# Mutations in a minibinder against a Rhodobacterales helix-turn-helix protein

The target was a helix-turn-helix domain-containing protein from Rhodobacterales.

Target sequence: MNKPANTDRARPFLDIAERIQWHRQIVGLTQKQYAQSILTKRSAFSLWEAGTHRLSLNGALAIHRKYGLTLDFLYLGDSDALPMTLRNAWLEDHPAYPVRAIQPDEIKHGGGDSRS

Starting binder sequence: SEEIWKKIRELAKETLEVAKKAYEKYKGTEAEESIKHLIEFLEWILNYPPFMGGLERLNNVINILEEVVEEGVEELKPLLEKAKKLYEEVKAA

Computed backbone of the complex, before any changes:
């Protein structure tokens, strides 16, 4: 079932939350473990993943430094600048956009680390 | 169900009363920020009752309460235990 993009007033940052949750699942960590890995309080991380609070800039920078996720991916959903492996994993793992797994309106191609 | 939501709402109201008192008591400690986050999430629960996702909401409450209790806020430990018990009830249903 399609989810509307961030129109839920109860969870205005759900789109950011989904990308954070996706990556946490990729690395196989609980919310507690993920928050610890980026030196962030569990309570703050829980609110970000609930979509009730916007990911803080310090949190986004911590995720970026630790895991390489780009700020435009985290905040805007733009996967074009992600390292190729992460970009491909995102597109494969989120078939909520699967009829759009390859987005023709993504603005770039060939960015990041390519090993093909 | 409405019965599960009623239990979650009552837990949130009870926890919020204790959390607001604790917030004043623990100002200036490391727990202050975590208690503030707890209050914010409990108020969110009360303002936006879920049609689905009661386990997700309880899990978030438990995560925050665990941090608050670990930071020394003993007054909230009984509420953490109540939240865990309700989580298991909802999971088993």
């Amino acid at each position: 079932m399609n989810k509307p993009a961030n129109t839920d007033r109860a969870r205005p940052f759900l789109d950011i939350a989904e990308r954070i949750q996706w990556h946490r699942q990729i690395v196989g960590l609980t919310q507690k473990q993920y928050a610890q890995s980026i030196l962030t309080k569990r309570s703050a991380f829980s609110l970000w993943e609930a979509g009730t609070h916007r990911l803080s800039l310090n949190g986004a920078l911590a995720i970026h430094r630790k895991y390489g996720l780009t700020l435009d991916f985290l905040y805007l959903g733009d996967s074009d600048a992600l390292p190729m492996t992460l970009r491909n994993a995102w597109l494969e793992d989120h078939p909520a956009y699967p009829v759009r797994a390859i987005q023709p309106d993504e603005i770039k191609h060939g960015g990041g680390d390519s090993r093909s | 169900s409405e019965e599960i939501w009623k239990k979650i709402r009552e837990l949130a109201k009870e926890t919020l009363e204790v959390a607001k008192k604790a917030y004043e008591k623990y100002k200036g400690t490391e727990a202050e920020e975590s208690i503030k986050h707890l209050i914010e999430f409990l108020e969110w629960i009360l303002n936006y009752p879920p049609f689905m996702g009661g386990l997700e909401r309880l899990n978030n409450v438990i995560n925050i309460l665990e941090e608050v209790v670990e930071e020394g806020v003993e007054e909230l430990k009984p509420l953490l235990e109540k939240a865990k018990k309700l989580y298991e009830e909802v999971k088993a249903a």

All structures and binding outcomes described here were predicted by computation, and none was measured in an assay.

## E30D, E40S and E56W

In the starting binder, E40 hydrogen-bonded to target H53, while E30 and E56 grazed target K41 and R11, respectively. With E30D, E40S and E56W, the binder was predicted to bind far worse. No reliable complex emerged, so the damage could not be traced to any one mutation, and the starting design remained the parent sequence.

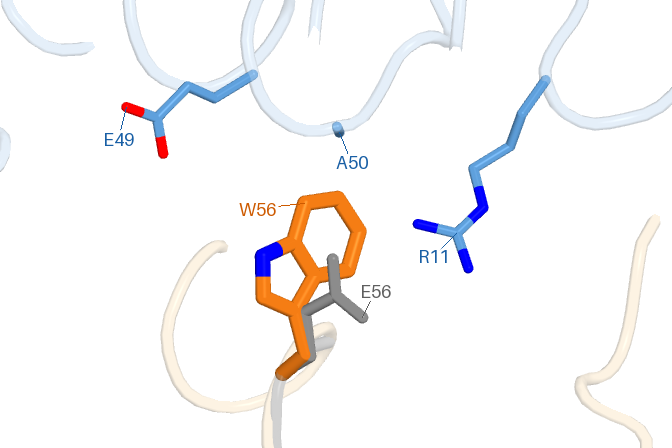
E56W near target R11, E49 and A50, overlaid on the parent's pose, with the old side chain gray, the new one orange and target residues blue. Each close-up shows one of several predicted models, with close polar atoms joined by dashes; some don't hold up in repeat predictions, and the text doesn't count them.

## P50G

Binder P50 lay in the loop between helices 2 and 3 and had no stable target contact. Against the parent sequence, P50G likely won on binding by a wide margin, and it was carried forward. The glycine made no stable contact either, but neighboring F51 gained a backbone hydrogen bond to target R11. Replacing rigid proline with flexible glycine probably let the loop settle against the target.

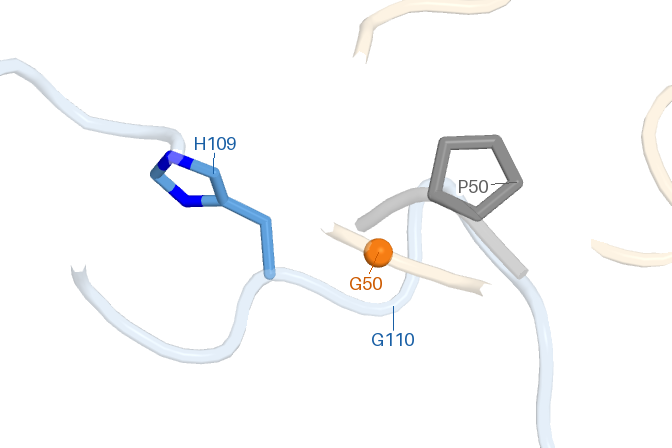
P50G with target H109 and G110, the earlier binder overlaid on the variant's pose.

## E33H

Binder E33, in helix 2, packed against target K41. Compared with the parent sequence, E33H was much weaker in predicted binding and was discarded. Histidine made no lasting contact, and it also removed a negative charge that had probably complemented the lysine.

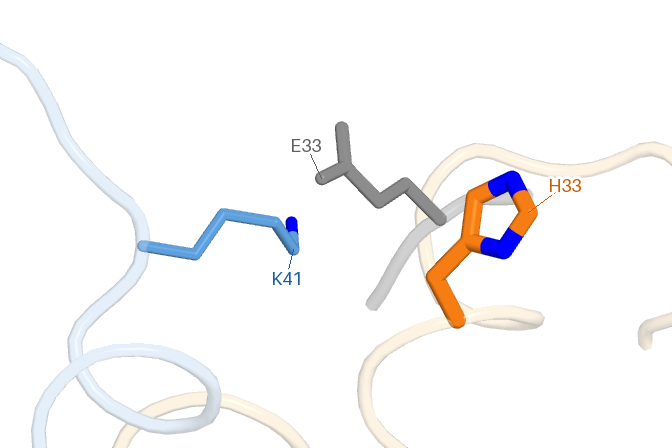
E33H beside target K41.

## P49V, E56Q and E67Q

Binder P49 had no stable contact, and E56 now formed a salt bridge with target R11. E67, in helix 3, packed against target K41 and R42 and hydrogen-bonded to the R42 and S43 backbone and the S43 side chain. With P49V, E56Q and E67Q, the binder was expected to bind far worse, and the variant was dropped. It could not be placed confidently on the target. Neutralizing two acids that faced basic residues was a plausible cause, although valine may have contributed.

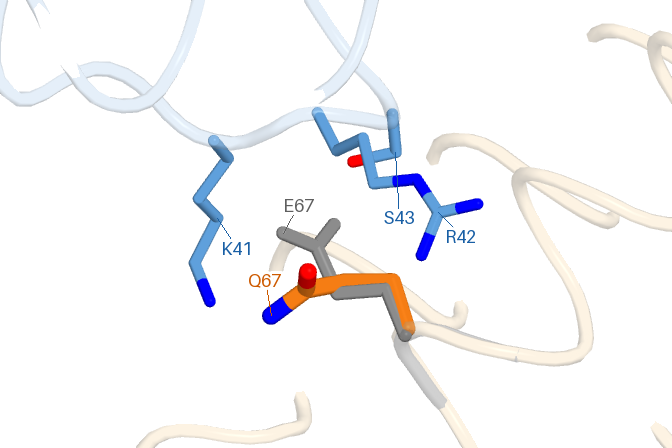
E67Q near target K41, R42 and S43, overlaid on the parent's pose.

## I64T

Binder I64, in helix 3, packed against target S43. Against the parent sequence, I64T likely lost heavily on binding and was not kept. Threonine still touched S43, but binder W44 lost its packing on target R11, and F51 its backbone hydrogen bond there. The smaller, more polar side chain may have seated the binder less well, with effects across the interface.

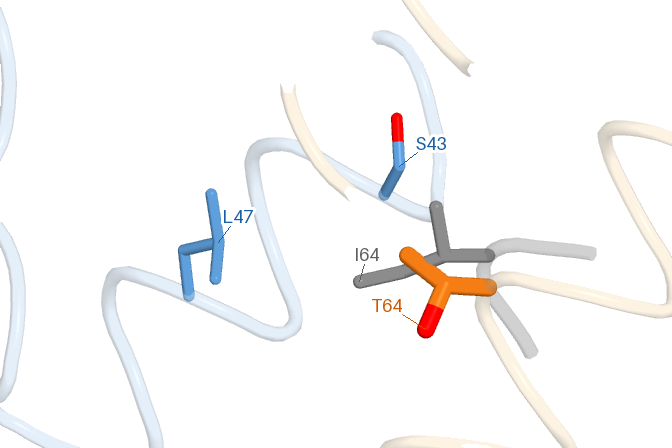
I64T near target S43 and L47.

## E2S, R9Y and E67I

Binder E2 and R9, in helix 1, had no persistent target contacts, whereas E67 engaged target K41, R42 and S43. The variant with E2S, R9Y and E67I was far weaker than the parent in predicted binding and was rejected. No credible pose was found. Isoleucine cannot make the side-chain hydrogen bonds of glutamate, which made E67I the leading suspect, though it was not tested alone.

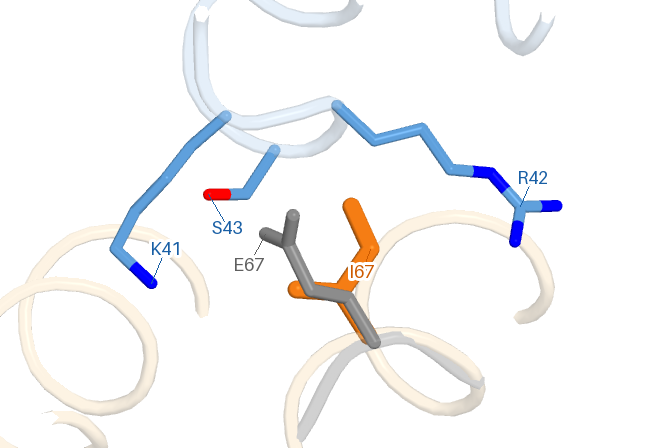
E67I near target K41, R42 and S43, overlaid on the parent's pose.

## N59D

Binder N59, in helix 3, made no stable target contact. With N59D, the binder was predicted to bind about equally well, and the parent was retained. Aspartate also stayed clear of the target, which probably explained the tolerance, although binder N63 gained packing against target R42.

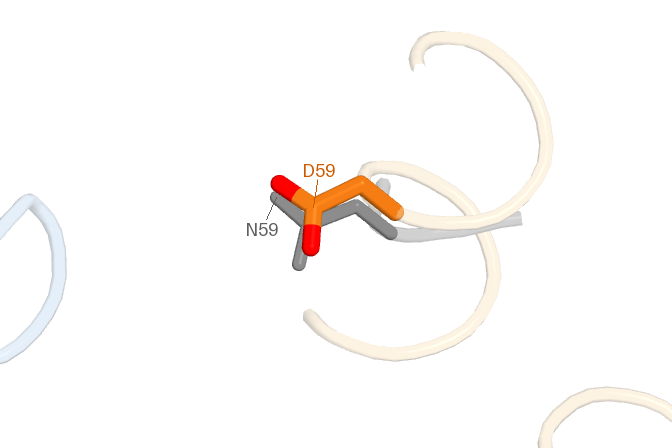
N59D, with no target residue close enough to draw.

## E30G, E70T and E71Y

Binder E30 made a backbone hydrogen bond with target K41, E70 brushed target K32 and R42, and E71 formed a salt bridge with K41. Against the parent, E30G, E70T and E71Y together likely lost badly on binding and were set aside. The variant had no dependable pose. Stripping acids from beside this basic patch probably weakened the electrostatic attraction.

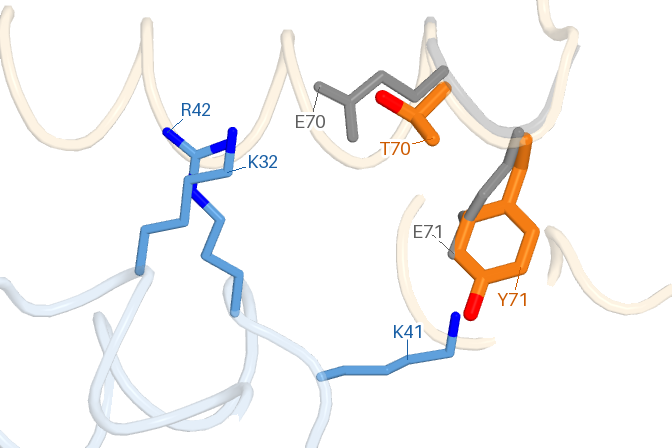
E70T and E71Y near target K32, K41 and R42, overlaid on the parent's pose.

## F51L

Binder F51, in the loop, packed against target N6, T7 and A10 and made a backbone hydrogen bond to R11. F51L was weaker than the parent in predicted binding and was not adopted. Leucine kept the hydrogen bond but lost the packing, and binder Y48 lost contact with target R9. Leucine apparently fitted the target's N-terminal segment less well.

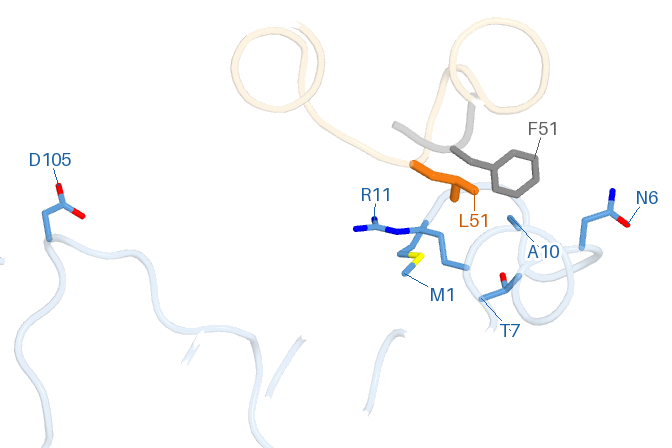
F51L among target M1, N6, T7, A10, R11 and D105.

## L46S

Binder L46, near the end of helix 2, had no stable target contact. With L46S, the binder was expected to bind worse, so leucine stayed. Serine made no contact either, leaving the interface without an explanation. Leucine may have supported the binder's own fold.

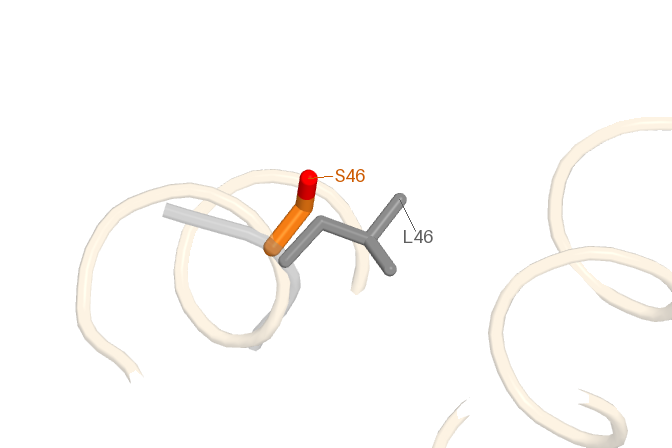
L46S, with no target residue within drawing distance.

## L46I

The same noncontacting binder leucine was changed to its isomer, isoleucine. Against the parent, L46I likely lost on binding and was discarded. Position 46 remained off the interface, but binder Y48 lost its packing on target R9, and F51 its backbone bond to R11. Taken with L46S, this suggested that leucine's shape, beyond its hydrophobicity, helped position the following loop.

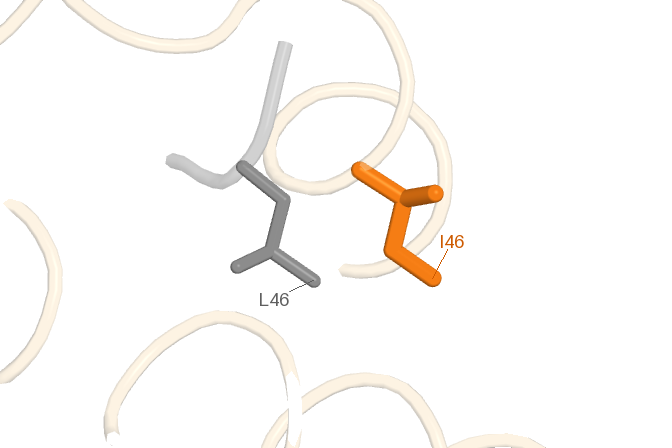
L46I, with no target residue near enough to show.

## N63D

Binder N63, in helix 3, hydrogen-bonded to target Q31 and R42. N63D was far weaker than the parent in predicted binding and was dropped. Aspartate only skimmed target Q31, K32, R42 and S46. It lacks asparagine's hydrogen-bond donor and was perhaps too short to pair well with the arginine instead.

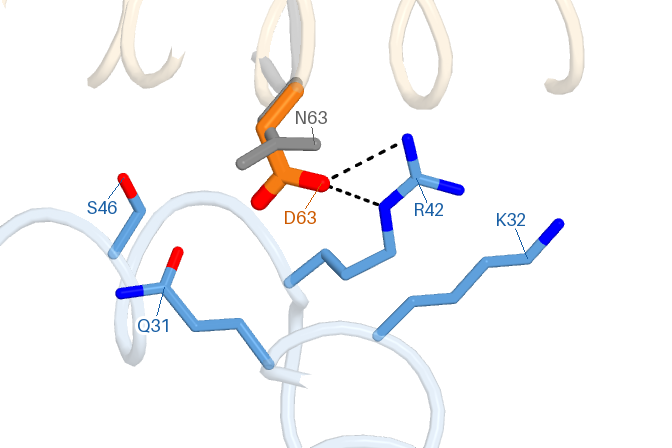
N63D among target Q31, K32, R42 and S46.

## E40F

Binder E40, in helix 2, hydrogen-bonded to target H53. With E40F, the binder was predicted to bind much worse, and the mutation was rejected. No trustworthy complex was obtained. Phenylalanine could not replace the hydrogen bond, and the earlier result with E40S was also consistent with a need for a long polar side chain here.

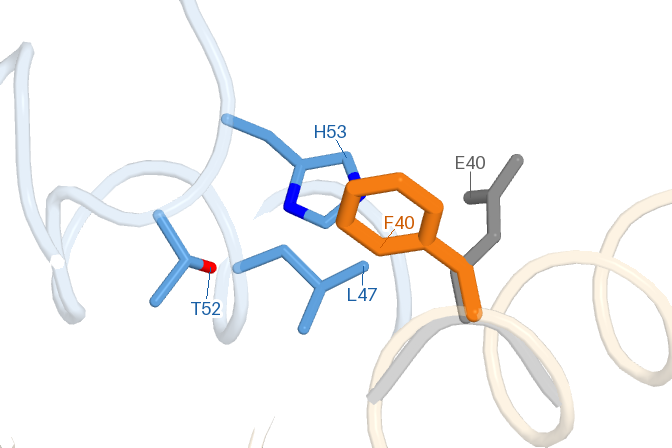
E40F near target L47, T52 and H53, overlaid on the parent's pose.

## M52F, N60I and I64S

Binder M52 packed against target A50, N60 lightly touched target Q31, S46 and A50, and I64 packed against S43. Against the parent, M52F, N60I and I64S together likely lost by a large margin on binding and were not kept. F52 packed on target R11 instead, I60 grazed S46, L47 and A50, and S64 scarcely reached S43. Binder H37 gained packing on target K41, but E40 lost its bond to H53, and both W44 packing and the F51 backbone bond at R11 disappeared. The resemblance to I64T implicated position 64 without isolating it.

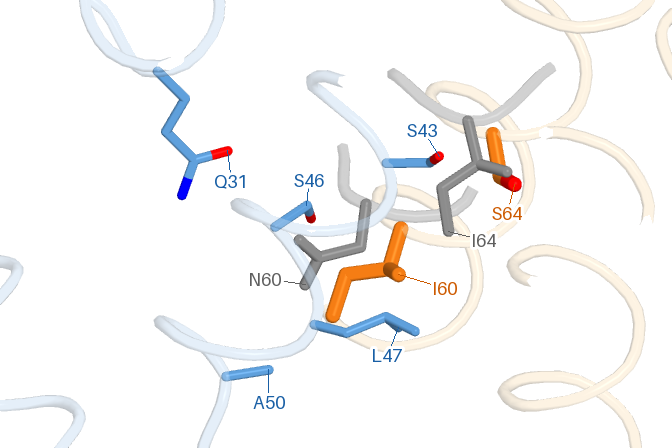
N60I and I64S near target Q31, S43, S46, L47 and A50.

## Y48D

Binder Y48, in the loop, packed against target R9 and A10. Y48D was weaker than the parent in predicted binding and was discarded. Aspartate held no stable contact, and binder F51 lost its backbone bond to target R11. Despite the nearby arginines, a broad ring seemed to serve better than a short acid.

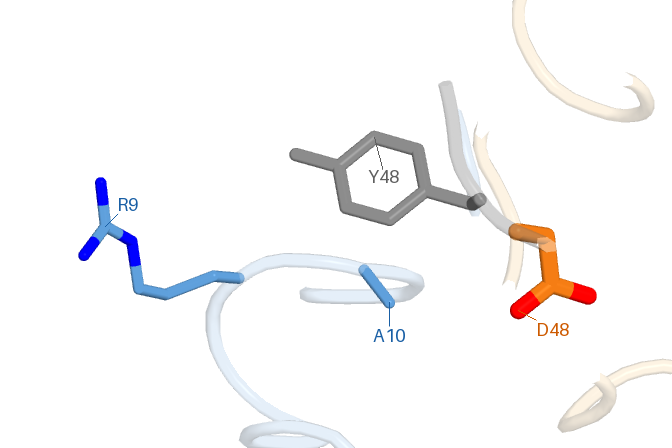
Y48D beside target R9 and A10.

## E30H, E66Y and E67L

Binder E30 made a backbone bond with target K41, E66 formed a salt bridge with R42, and E67 engaged target K41 through S43. With E30H, E66Y and E67L, the binder was expected to bind far worse, and the parent stood. The variant had no convincing pose. The combined loss of negative charge facing K41 and R42 was the probable cause.

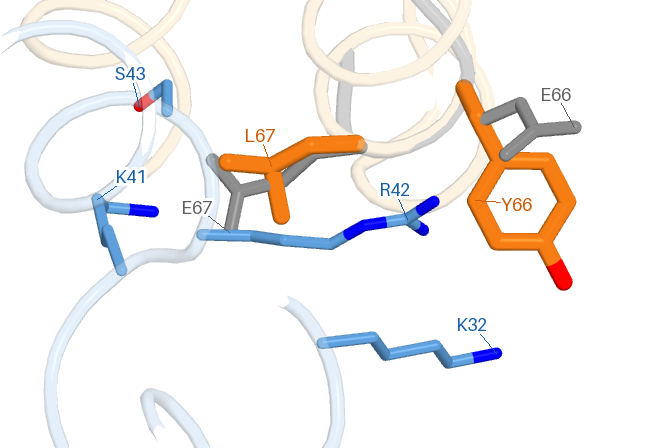
E66Y and E67L near target K32, K41, R42 and S43, overlaid on the parent's pose.

## W5E, F51Q and N60H

Binder W5, in helix 1, had no stable contact. F51 lay against target N6, T7 and A10 with a backbone bond to R11, and N60 grazed target Q31, S46 and A50. Against the parent, W5E, F51Q and N60H together likely won on binding, and all three were carried forward.

E5 made no stable contact, and Q51 retained only the packing on A10, so neither the phenyl ring nor the backbone bond was indispensable. H60 hydrogen-bonded to the backbone and side chain of target S46 and packed against E49 and A50. A ring capable of both bonding and packing offered a plausible explanation, but no variant separated the three mutations.

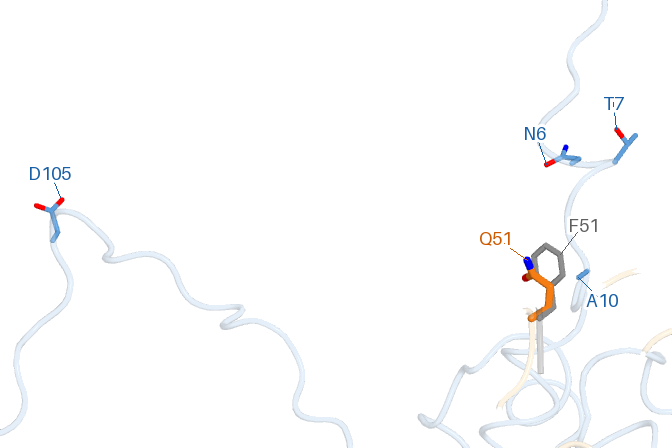
F51Q near target N6, T7, A10 and D105.

## H37R, N63E and K84E

Binder H37, in helix 2, hydrogen-bonded to target S43 and packed against S43, A44 and L47. N63 bonded to target Q31 and R42, while K84, in helix 4, had no stable contact. The variant with H37R, N63E and K84E was roughly equivalent to the parent in predicted binding and was not adopted.

R37 kept the S43 bond and the packing on A44 and L47, and E84 stayed off the interface. E63 packed and formed a salt bridge with R42 and bonded to S46, perhaps reaching where aspartate could not. Binder Q51 gained a backbone bond to target R11, and H60 gained packing on S46 and L47, but binder E30, E33 and S34 lost their contacts with target K41. Gains and losses may have canceled.

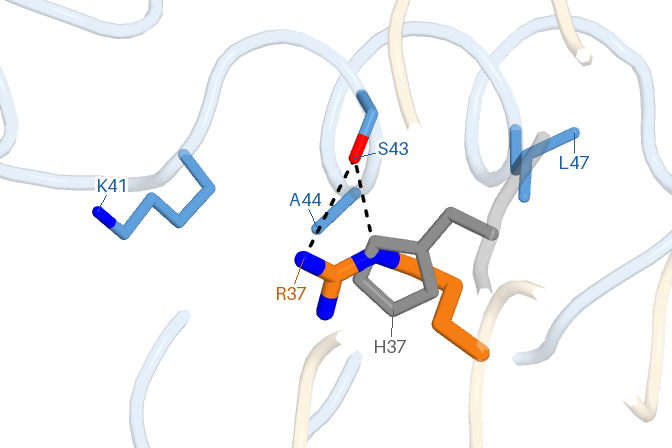
H37R near target K41, S43, A44 and L47.

## N59D

In the current parent, binder N59 just reached target Q31. With N59D, the binder was predicted to bind about as well, and the parent was kept. Aspartate made no stable contact, suggesting that the glancing one had contributed little.

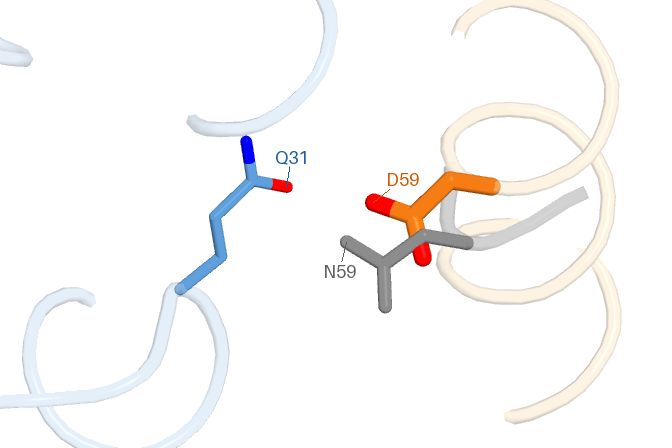
N59D near target Q31.

## The resulting design and the target's preferences

The best design carried W5E, P50G, F51Q and N60H. It had a confidently modelled interface and was predicted to bind far better than the starting binder.

Final binder sequence: SEEIEKKIRELAKETLEVAKKAYEKYKGTEAEESIKHLIEFLEWILNYPGQMGGLERLNHVINILEEVVEEGVEELKPLLEKAKKLYEEVKAA

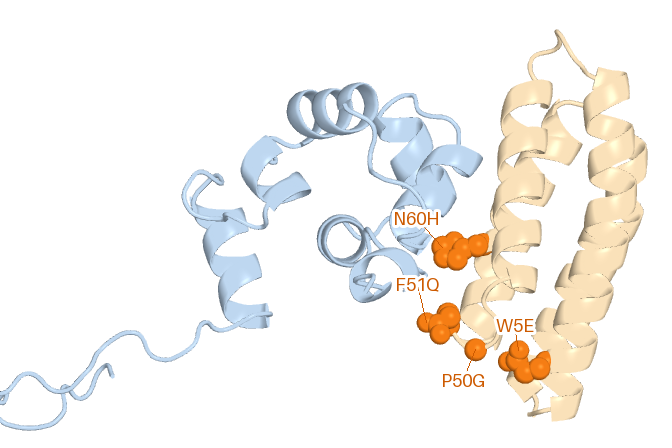
The final complex, with the target pale blue, the binder pale orange and side chains that differ from the start as orange spheres.

The predictions favored acids at binder positions 33, 66, 67, 70 and 71, facing the basic patch of target K32, K41 and R42, and at 56, facing R11. Most were changed only in combination, so the evidence was stronger for the group than for its members. They also favored well-matched polar side chains: glutamate at 40 for target H53, asparagine or possibly glutamate at 63 for R42, and probably histidine at 60 for S46.

Packing was carried by binder H37, F41 and I64 against target S43, A44, S46 and L47, and by W44 and Y48 around target A10, although F41 and W44 were never varied. Away from direct contact, the predictions favored glycine at 50 and leucine at 46, probably for their effect on the loop. They disfavored removing the interface acids, placing small polar residues at 64, and introducing aspartate at 48 or 63, phenylalanine at 40 or leucine at 51.